# Editing a minibinder against a putative PIN family toxin

The target is a putative toxin-antitoxin system toxin component, PIN family, from Planctomycetota bacterium.

Target sequence: MHCRRAVSGIAEQDAALRGSPGFPHGRGRVQGHLVRVVLDSNVLRAAFATHGLCEAIVLACIDRHDLILWDAIAEEVRRHLAGKFKLPRDRVRRNVEFLRENATFVVPREVPASACRDSADCAILGTAVAGRADCIVTGDADLLVLGRYEHVRILSPRDFHERLRSRRR

Starting binder: MSRREKIRRALLFFNDIQDIALKQFIEEHGIDVDVEDLSPEERREFMKRMYEYYEKNDPELARIKAEERDFIFDFQ

Backbone model:
């Protein structure tokens, strides 16, 4: 039928990698992160505690997405690692620095008091707005019932993970 | 840093935290095992027990735990 493409064709390799009309699922995005995501502290705590869904989510975010955090969550992680898990001081410092190196840190925007029940929820919503997040991932029932804040979807860990798997298909 | 090295460091980061946390949990509960001798399945079981212990006063973690039922960690 048809022979293979020539083995010497750099421009042809570029064309094959771009989204041509014959390849509707080609590279529609040139670069950058696929999803901008805020993770609630309960997701991070669960990720530290087990080889499970939340660990997989954090790894996926570090690998291929834009993880958005704020200073108070880094302090909460520090206290959790030092207090509950009793990590040595140098290990706590290295782990907090790892998060800072692999996330975008923003200053949370102030949100209306009607949007949140406590300061932690306000900080999460404000972080998502300030970071232009696509979604928040949380185990907090009050946030999950809200479902959405402005353009930001609020998802359970399972819902987020399933959406990531669907996008990779 | 390359993507491969970034992921390798992230896996080491989680393993480091989880190993220390599991050792602390085992010590606090007087369980006479060496974490380094656990099979992967035994380690998963102790990690599950540790998670259940921490969720006791945290309904957000309880919700997440229910969602992790039957989840198989398979990050590549």
């Amino acid at each position: 039928m048809h022979c293979r493409r020539a083995v010497s064709g750099i421009a042809e390799q570029d064309a094959a990698l771009r989204g041509s009309p014959g390849f509707p699922h080609g590279r529609g995005r040139v670069q950058g992160h696929l999803v901008r995501v805020v993770l609630d502290s309960n997701v991070l705590r669960a990720a530290f505690a087990t080889h499970g869904l939340c660990e997989a989510i954090v790894l996926a975010c570090i690998d291929r997405h834009d993880l958005i955090l704020w200073d108070a969550i880094a302090e909460e992680v520090r206290r959790h690692l030092a207090g509950k898990f009793k990590l040595p001081r140098d290990r706590v410092r290295r782990n907090v620095e790892f998060l800072r190196e692999n996330a975008t840190f923003v200053v949370p925007r102030e949100v209306p008091a009607s949007a949140c029940r406590d300061s932690a929820d306000c900080a999460i919503l404000g972080t998502a707005v300030a970071g232009r997040a696509d979604c928040i991932v949380t185990g907090d029932a009050d946030l999950l019932v809200l479902g959405r804040y402005e353009h930001v979807r609020i998802l359970s860990p399972r819902d987020f993970h399933e959406r990531l798997r669907s996008r990779r298909r | 840093m390359s993507r491969r090295e970034k992921i390798r460091r992230a896996l080491l980061f989680f393993n480091d935290i989880q190993d220390i946390a599991l050792k602390q949990f085992i010590e606090e509960h007087g369980i006479d095992v060496d974490v380094e001798d656990l099979s992967p399945e035994e380690r998963r079981e102790f990690m599950k027990r540790m998670y259940e212990y921490y969720e006791k006063n945290d309904p957000e973690l309880a919700r997440i735990k229910a969602e992790e039922r039957d989840f198989i960690f398979d990050f590549q």

All structures and binding effects here are computed, so they are plausible estimates rather than measurements.

## Trial 1: R3Y/R44H

Q: What happens when two arginines in the starting binder change?

A: R3Y/R44H is predicted to diminish binding sharply. In the first helix, binder R3 forms a salt bridge with target D63, while binder R44 has no steady contact. Losing that charge pair may matter, but the edits are untested separately and the variant cannot be placed reliably.

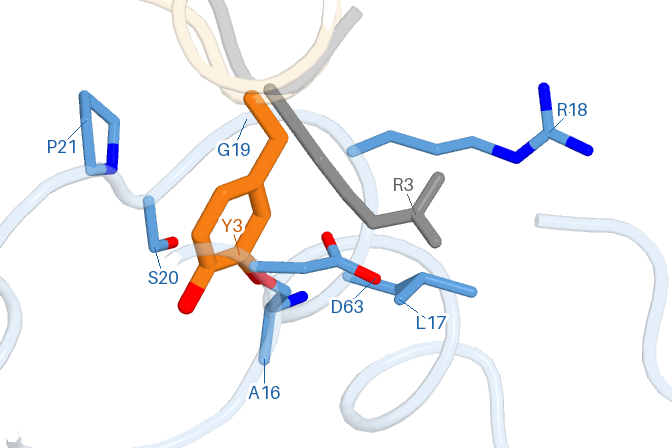
Binder edit R3Y with target D63 and A16 to P21, showing the old side chain in gray, the new in orange and target residues in blue. Here and below, any dashes link polar atoms that lie close in one sampled model; only those that persist from model to model count as bonds in the text.

## Trial 2: D58N/R63E

Q: How does the binder respond to D58N/R63E?

A: Predicted affinity falls steeply. The parent's loop residue D58 pairs with target R45, and its R63 hydrogen-bonds to the backbone of target G139. The edits neutralize one charge and reverse the other near target D140. Either could hurt, though the new binding geometry is uncertain.

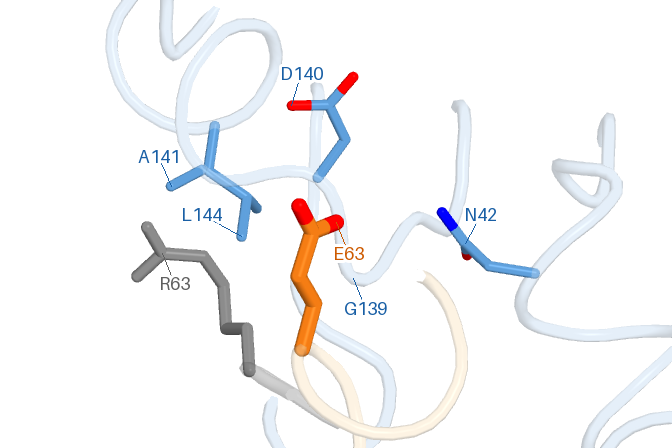
Binder edit R63E with target N42, G139, D140 and A141.

## Trial 3: F73R

Q: What does arginine do at binder position 73?

A: F73R is predicted to be harmful. The parent's phenylalanine, in the third helix, rests on target E55, A56 and L59. A flexible, charged side chain probably covers this partly nonpolar patch less well, but no dependable pose emerges to check that.

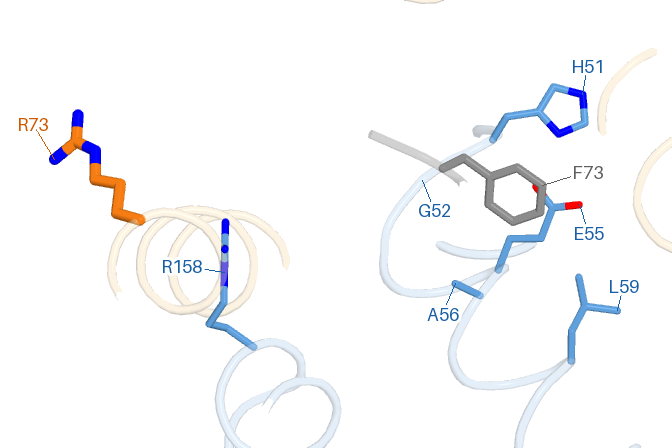
Binder edit F73R, overlaid on the parent's pose, with target E55, A56 and L59.

## Trial 4: F14H/R44M

Q: How does F14H/R44M compare with the parent?

A: It is predicted to destabilize the complex severely. Binder F14 nestles among target A47, F48, E55, V58 and L59, a largely hydrophobic site likely ill suited to the smaller, polar histidine. However, the variant's placement is unreliable, and R44M could contribute despite R44 having no steady contact.

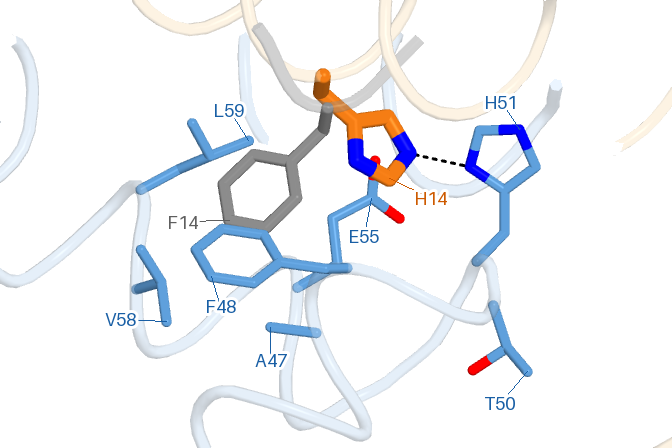
Binder edit F14H with target A47, F48, E55, V58 and L59.

## Trial 5: L11A/F75Y

Q: What follows from trimming a leucine and adding a hydroxyl to a phenylalanine?

A: L11A/F75Y is predicted to boost binding, and the variant becomes the parent. Binder L11 and F75 both lean on target L59, with F75 also reaching target D63. Afterward, A11 only grazes target L59 and Y75 only grazes target A56, while binder I20 gains contact with target R91. These mostly lighter contacts do not explain the gain.

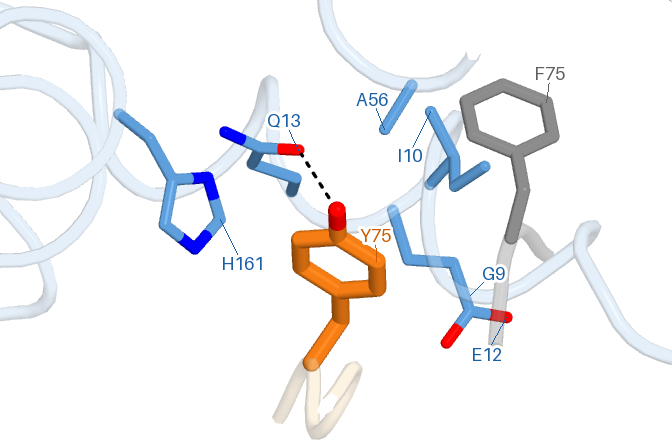
Binder edit F75Y, with the old binder overlaid on the new pose, near target A56 and H161.

## Trial 6: I64Y

Q: What is the effect of tyrosine at binder position 64?

A: I64Y is predicted to diminish binding. This third-helix isoleucine sits against target N42, A46, C54, G139 and P157. Tyrosine keeps those neighbors, adds target V43 and hydrogen-bonds to the G139 backbone. Yet binder I17 loses target F85, and binder Q18 loses its bond to the target A47 backbone. The larger ring may fit at the expense of contacts elsewhere.

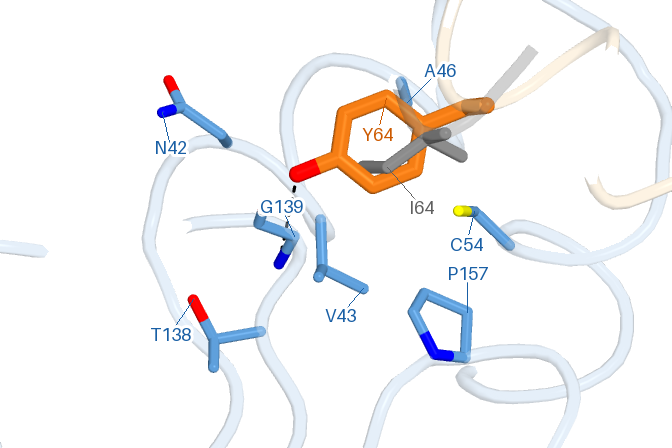
Binder edit I64Y with target N42, V43, A46, C54, G139 and P157.

## Trial 7: Q18H

Q: What changes with histidine at binder position 18?

A: Q18H is predicted to be harmless, with about equal binding, and the parent stays. Both side chains hydrogen-bond to target H51 and the A47 backbone. Histidine gives up glutamine's bond to target E55 but packs against target F48 and T50, apparently an even trade.

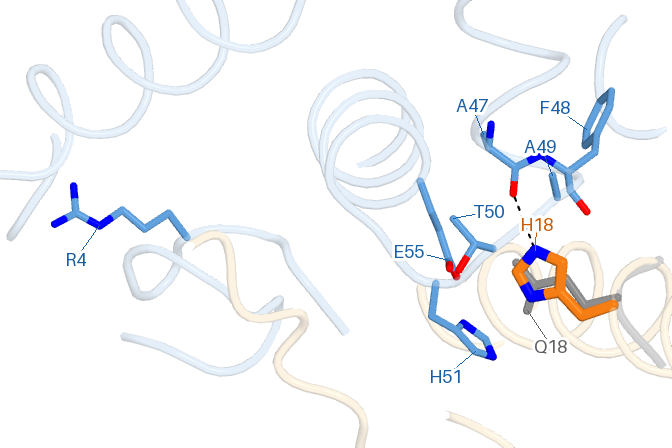
Binder edit Q18H with target A47, F48, T50, H51 and E55.

## Trial 8: Q24E

Q: How does a negative charge fare at binder position 24?

A: With Q24E, predicted affinity falls. The first-helix glutamine touches target K86, whereas glutamate hydrogen-bonds to target H80. Contacts shift elsewhere too: binder I17 and Y54 lose target F85, while binder I20 gains it. The new bond may not repay this rearrangement.

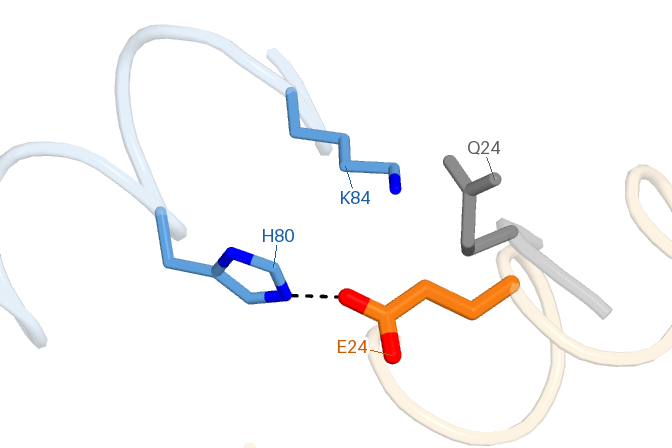
Binder edit Q24E, with the old binder overlaid on the new pose, near target H80 and K84.

## Trial 9: I17Q

Q: What does a polar side chain do at binder position 17?

A: I17Q is predicted to stabilize the complex greatly and is carried forward. Isoleucine packs against target F48, L81, F85 and N95. Glutamine retains F48 and hydrogen-bonds to the target R91 backbone. Along the same helix, binder F13, F14 and Q18 gain target R94, F98 and T50, respectively. An amide can both pack and hydrogen-bond, which may seat this helix better.

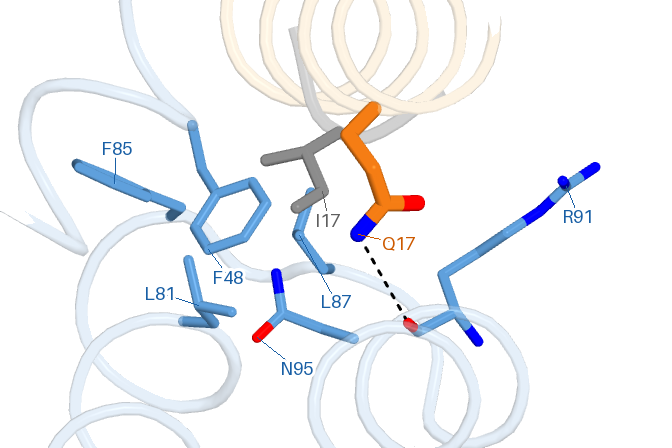
Binder edit I17Q with target F48, L81, F85, R91 and N95.

## Trial 10: D16E/I64Y/Q76L

Q: How does the new parent respond to D16E/I64Y/Q76L?

A: The trio is predicted to be very harmful. Binder position 16 swaps a faint contact with target R91 for one with R94, and position 76 has no steady contact either way. Y64 again bonds to the target G139 backbone, while binder Q17 loses target F48 and binder Q18 loses target T50. This echoes I64Y alone, although the other edits may contribute.

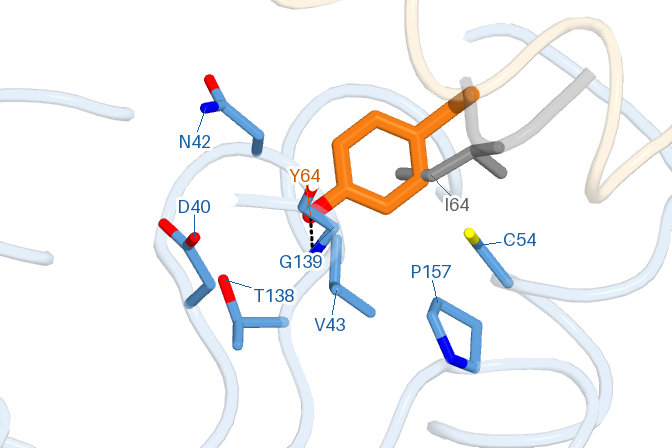
Binder edit I64Y with target N42, V43, C54, G139 and P157.

## Trial 11: K6R/Q18H/Q76L

Q: What comes of combining K6R/Q18H/Q76L?

A: Predicted affinity rises, and all three edits enter the parent. Binder R6 packs against target I62, which lysine only brushes. Binder H18 trades glutamine's hydrogen bonds for packing across target F48, T50 and H51, and L76 makes no steady contact. Binder K65 also gains bonds to target T50 and the H51 backbone. Q18H alone was neutral in an earlier parent, and no single edit can be credited here.

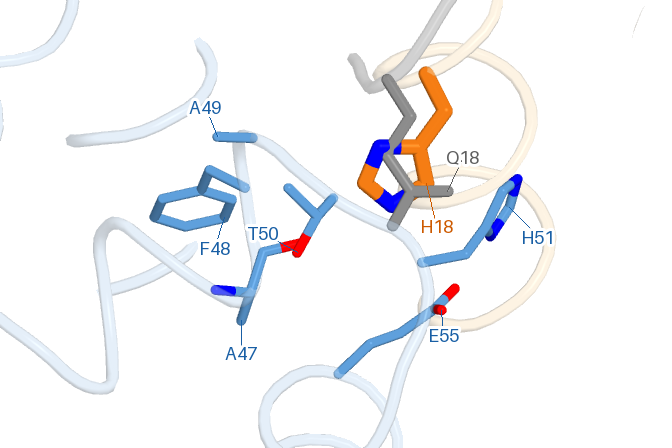
Binder edit Q18H with target F48, T50, H51 and E55.

## Trial 12: P40K/K65F

Q: What is the result of P40K/K65F?

A: It is predicted to diminish binding drastically, leaving no trustworthy pose. Phenylalanine cannot make binder K65's side-chain hydrogen bonds to target T50 and the H51 backbone. Binder P40 has no steady target contact, but replacing it could alter the second helix, so the cause remains open.

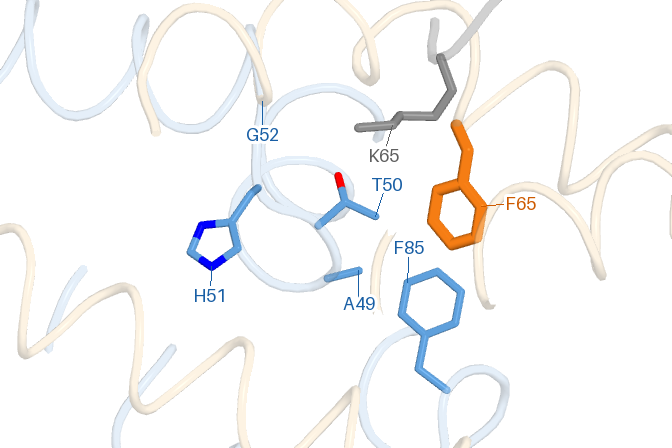
Binder edit K65F, overlaid on the parent's pose, with target T50 and H51.

## Trial 13: A66G/I72V

Q: What happens when two third-helix side chains shrink?

A: A66G/I72V is predicted to destabilize the complex. Neither position steadily touches the target before or after. Still, the binder shifts, and its F13, Q17 and I20 lose target R94, R91 and P88, respectively. Glycine's flexibility or looser internal packing might be responsible.

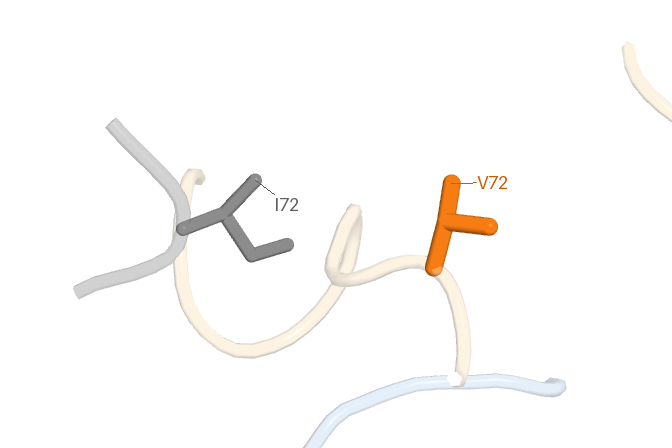
Binder edit I72V, with the old binder overlaid on the new pose and no target residue close enough to draw.

## Trial 14: E68D

Q: What does shortening the acid at binder position 68 do?

A: E68D is predicted to be harmful. Both acids touch target L53 and hydrogen-bond to its backbone, but aspartate loses target G52. The binder moves, and its Q17 and I20 lose target R91 and P88. Keeping the bond with a shorter side chain may pull the binder out of position.

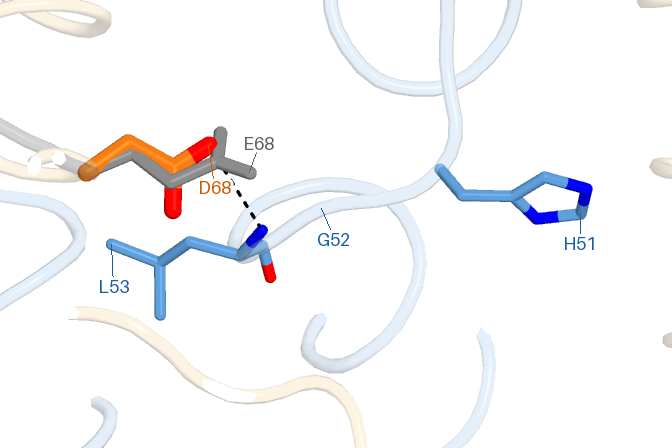
Binder edit E68D with target H51, G52 and L53.

## Trial 15: I64Y

Q: How does I64Y behave in the current parent?

A: Predicted affinity falls sharply. Tyrosine keeps target N42 and G139 and bonds to the N42 backbone, but loses isoleucine's contact with target A46. The pose shifts: binder H18 gains hydrogen bonds, while binder I20, Y51 and Y54 lose contacts. The ring again seems too bulky for this site.

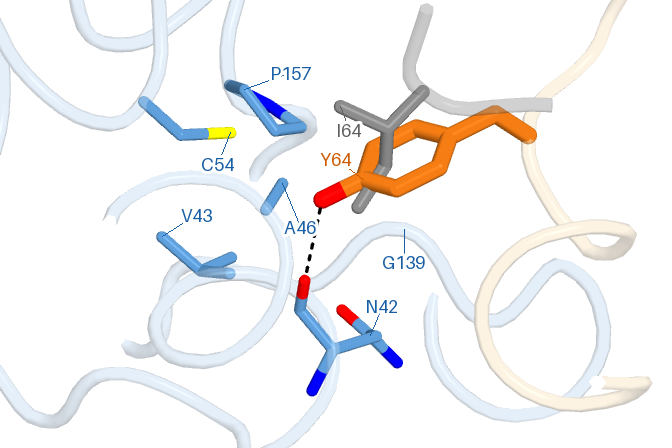
Binder edit I64Y with target N42, A46 and G139.

## Trial 16: R6Q/E68D

Q: How do R6Q and E68D act together?

A: The pair is predicted to diminish binding. Binder Q6 keeps arginine's contact with target I62 and adds a hydrogen bond to target N102. Binder D68 again loses target G52, and binder Q17 loses target R91. Since E68D alone is also unfavorable, R6Q's own effect is unclear.

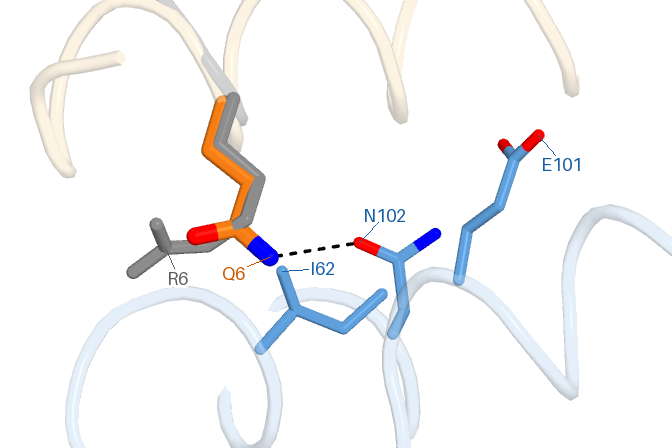
Binder edit R6Q with target I62, E101 and N102.

## Trial 17: F13L/E67K

Q: What effect does F13L/E67K have?

A: It is predicted to destabilize the complex strongly. Binder F13 spans target F48, R94, N95 and F98, whereas leucine reaches only R94 and F98. Binder E67 lightly touches target S156 and R158, but lysine makes no steady contact. Reduced packing, repulsion from R158, or both could explain the loss.

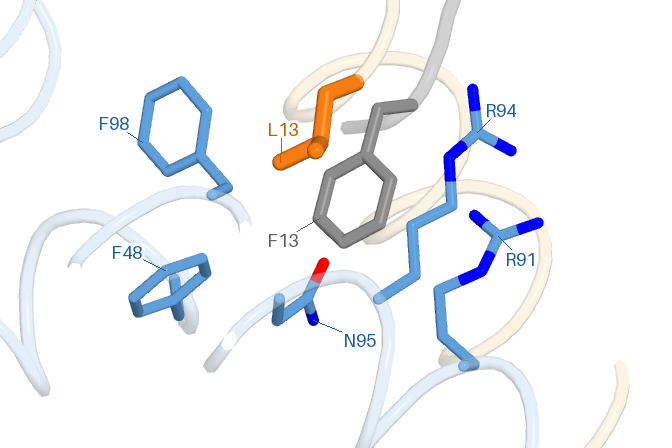
Binder edit F13L with target F48, R94, N95 and F98.

## The resulting design

The best design comes from trial 11 and carries K6R/L11A/I17Q/Q18H/F75Y/Q76L. Its interface is confidently modelled, and its predicted affinity is far above that of the starting binder.

Final binder: MSRRERIRRAALFFNDQHDIALKQFIEEHGIDVDVEDLSPEERREFMKRMYEYYEKNDPELARIKAEERDFIFDYL

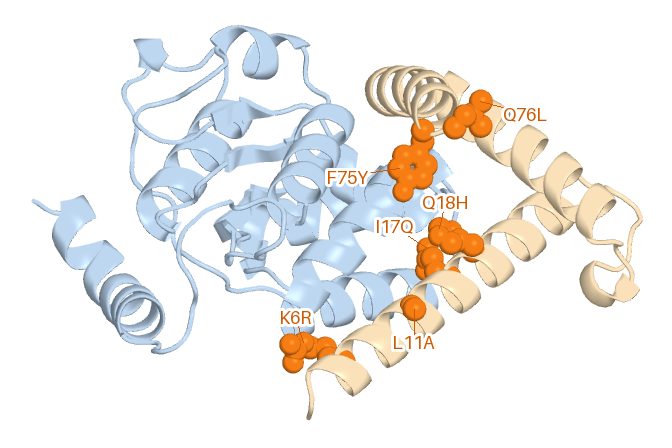
The final complex, with the target pale blue, the binder pale orange and side chains that differ from the start as orange spheres.

## What this target wants

On the binder's first helix, the predictions favor aromatic F13 and F14 against the target surface around F48, L59 and F98. The clearest single gain is glutamine at binder position 17, which in the final model hydrogen-bonds to target N95 and the F48 backbone. Binder position 18 accepts glutamine or histidine.

On the third helix, they favor compact, nonpolar I64 near target N42 and G139, glutamate's reach from position 68 to the target L53 backbone, and phenylalanine over arginine at 73. Binder K65 bonds to target T50, while binder R3 and D58 pair with target D63 and R45. Support for these three, and for F13 and F14, comes only from contacts and combined edits.

The predictions argue against binder Y64, D68 and E24, even though each forms a hydrogen bond. They also urge caution with charge reversals at binder positions 63 and 67, and with shrinking residues that never touch the target. A new contact appears worthwhile only when the rest of the interface stays well seated.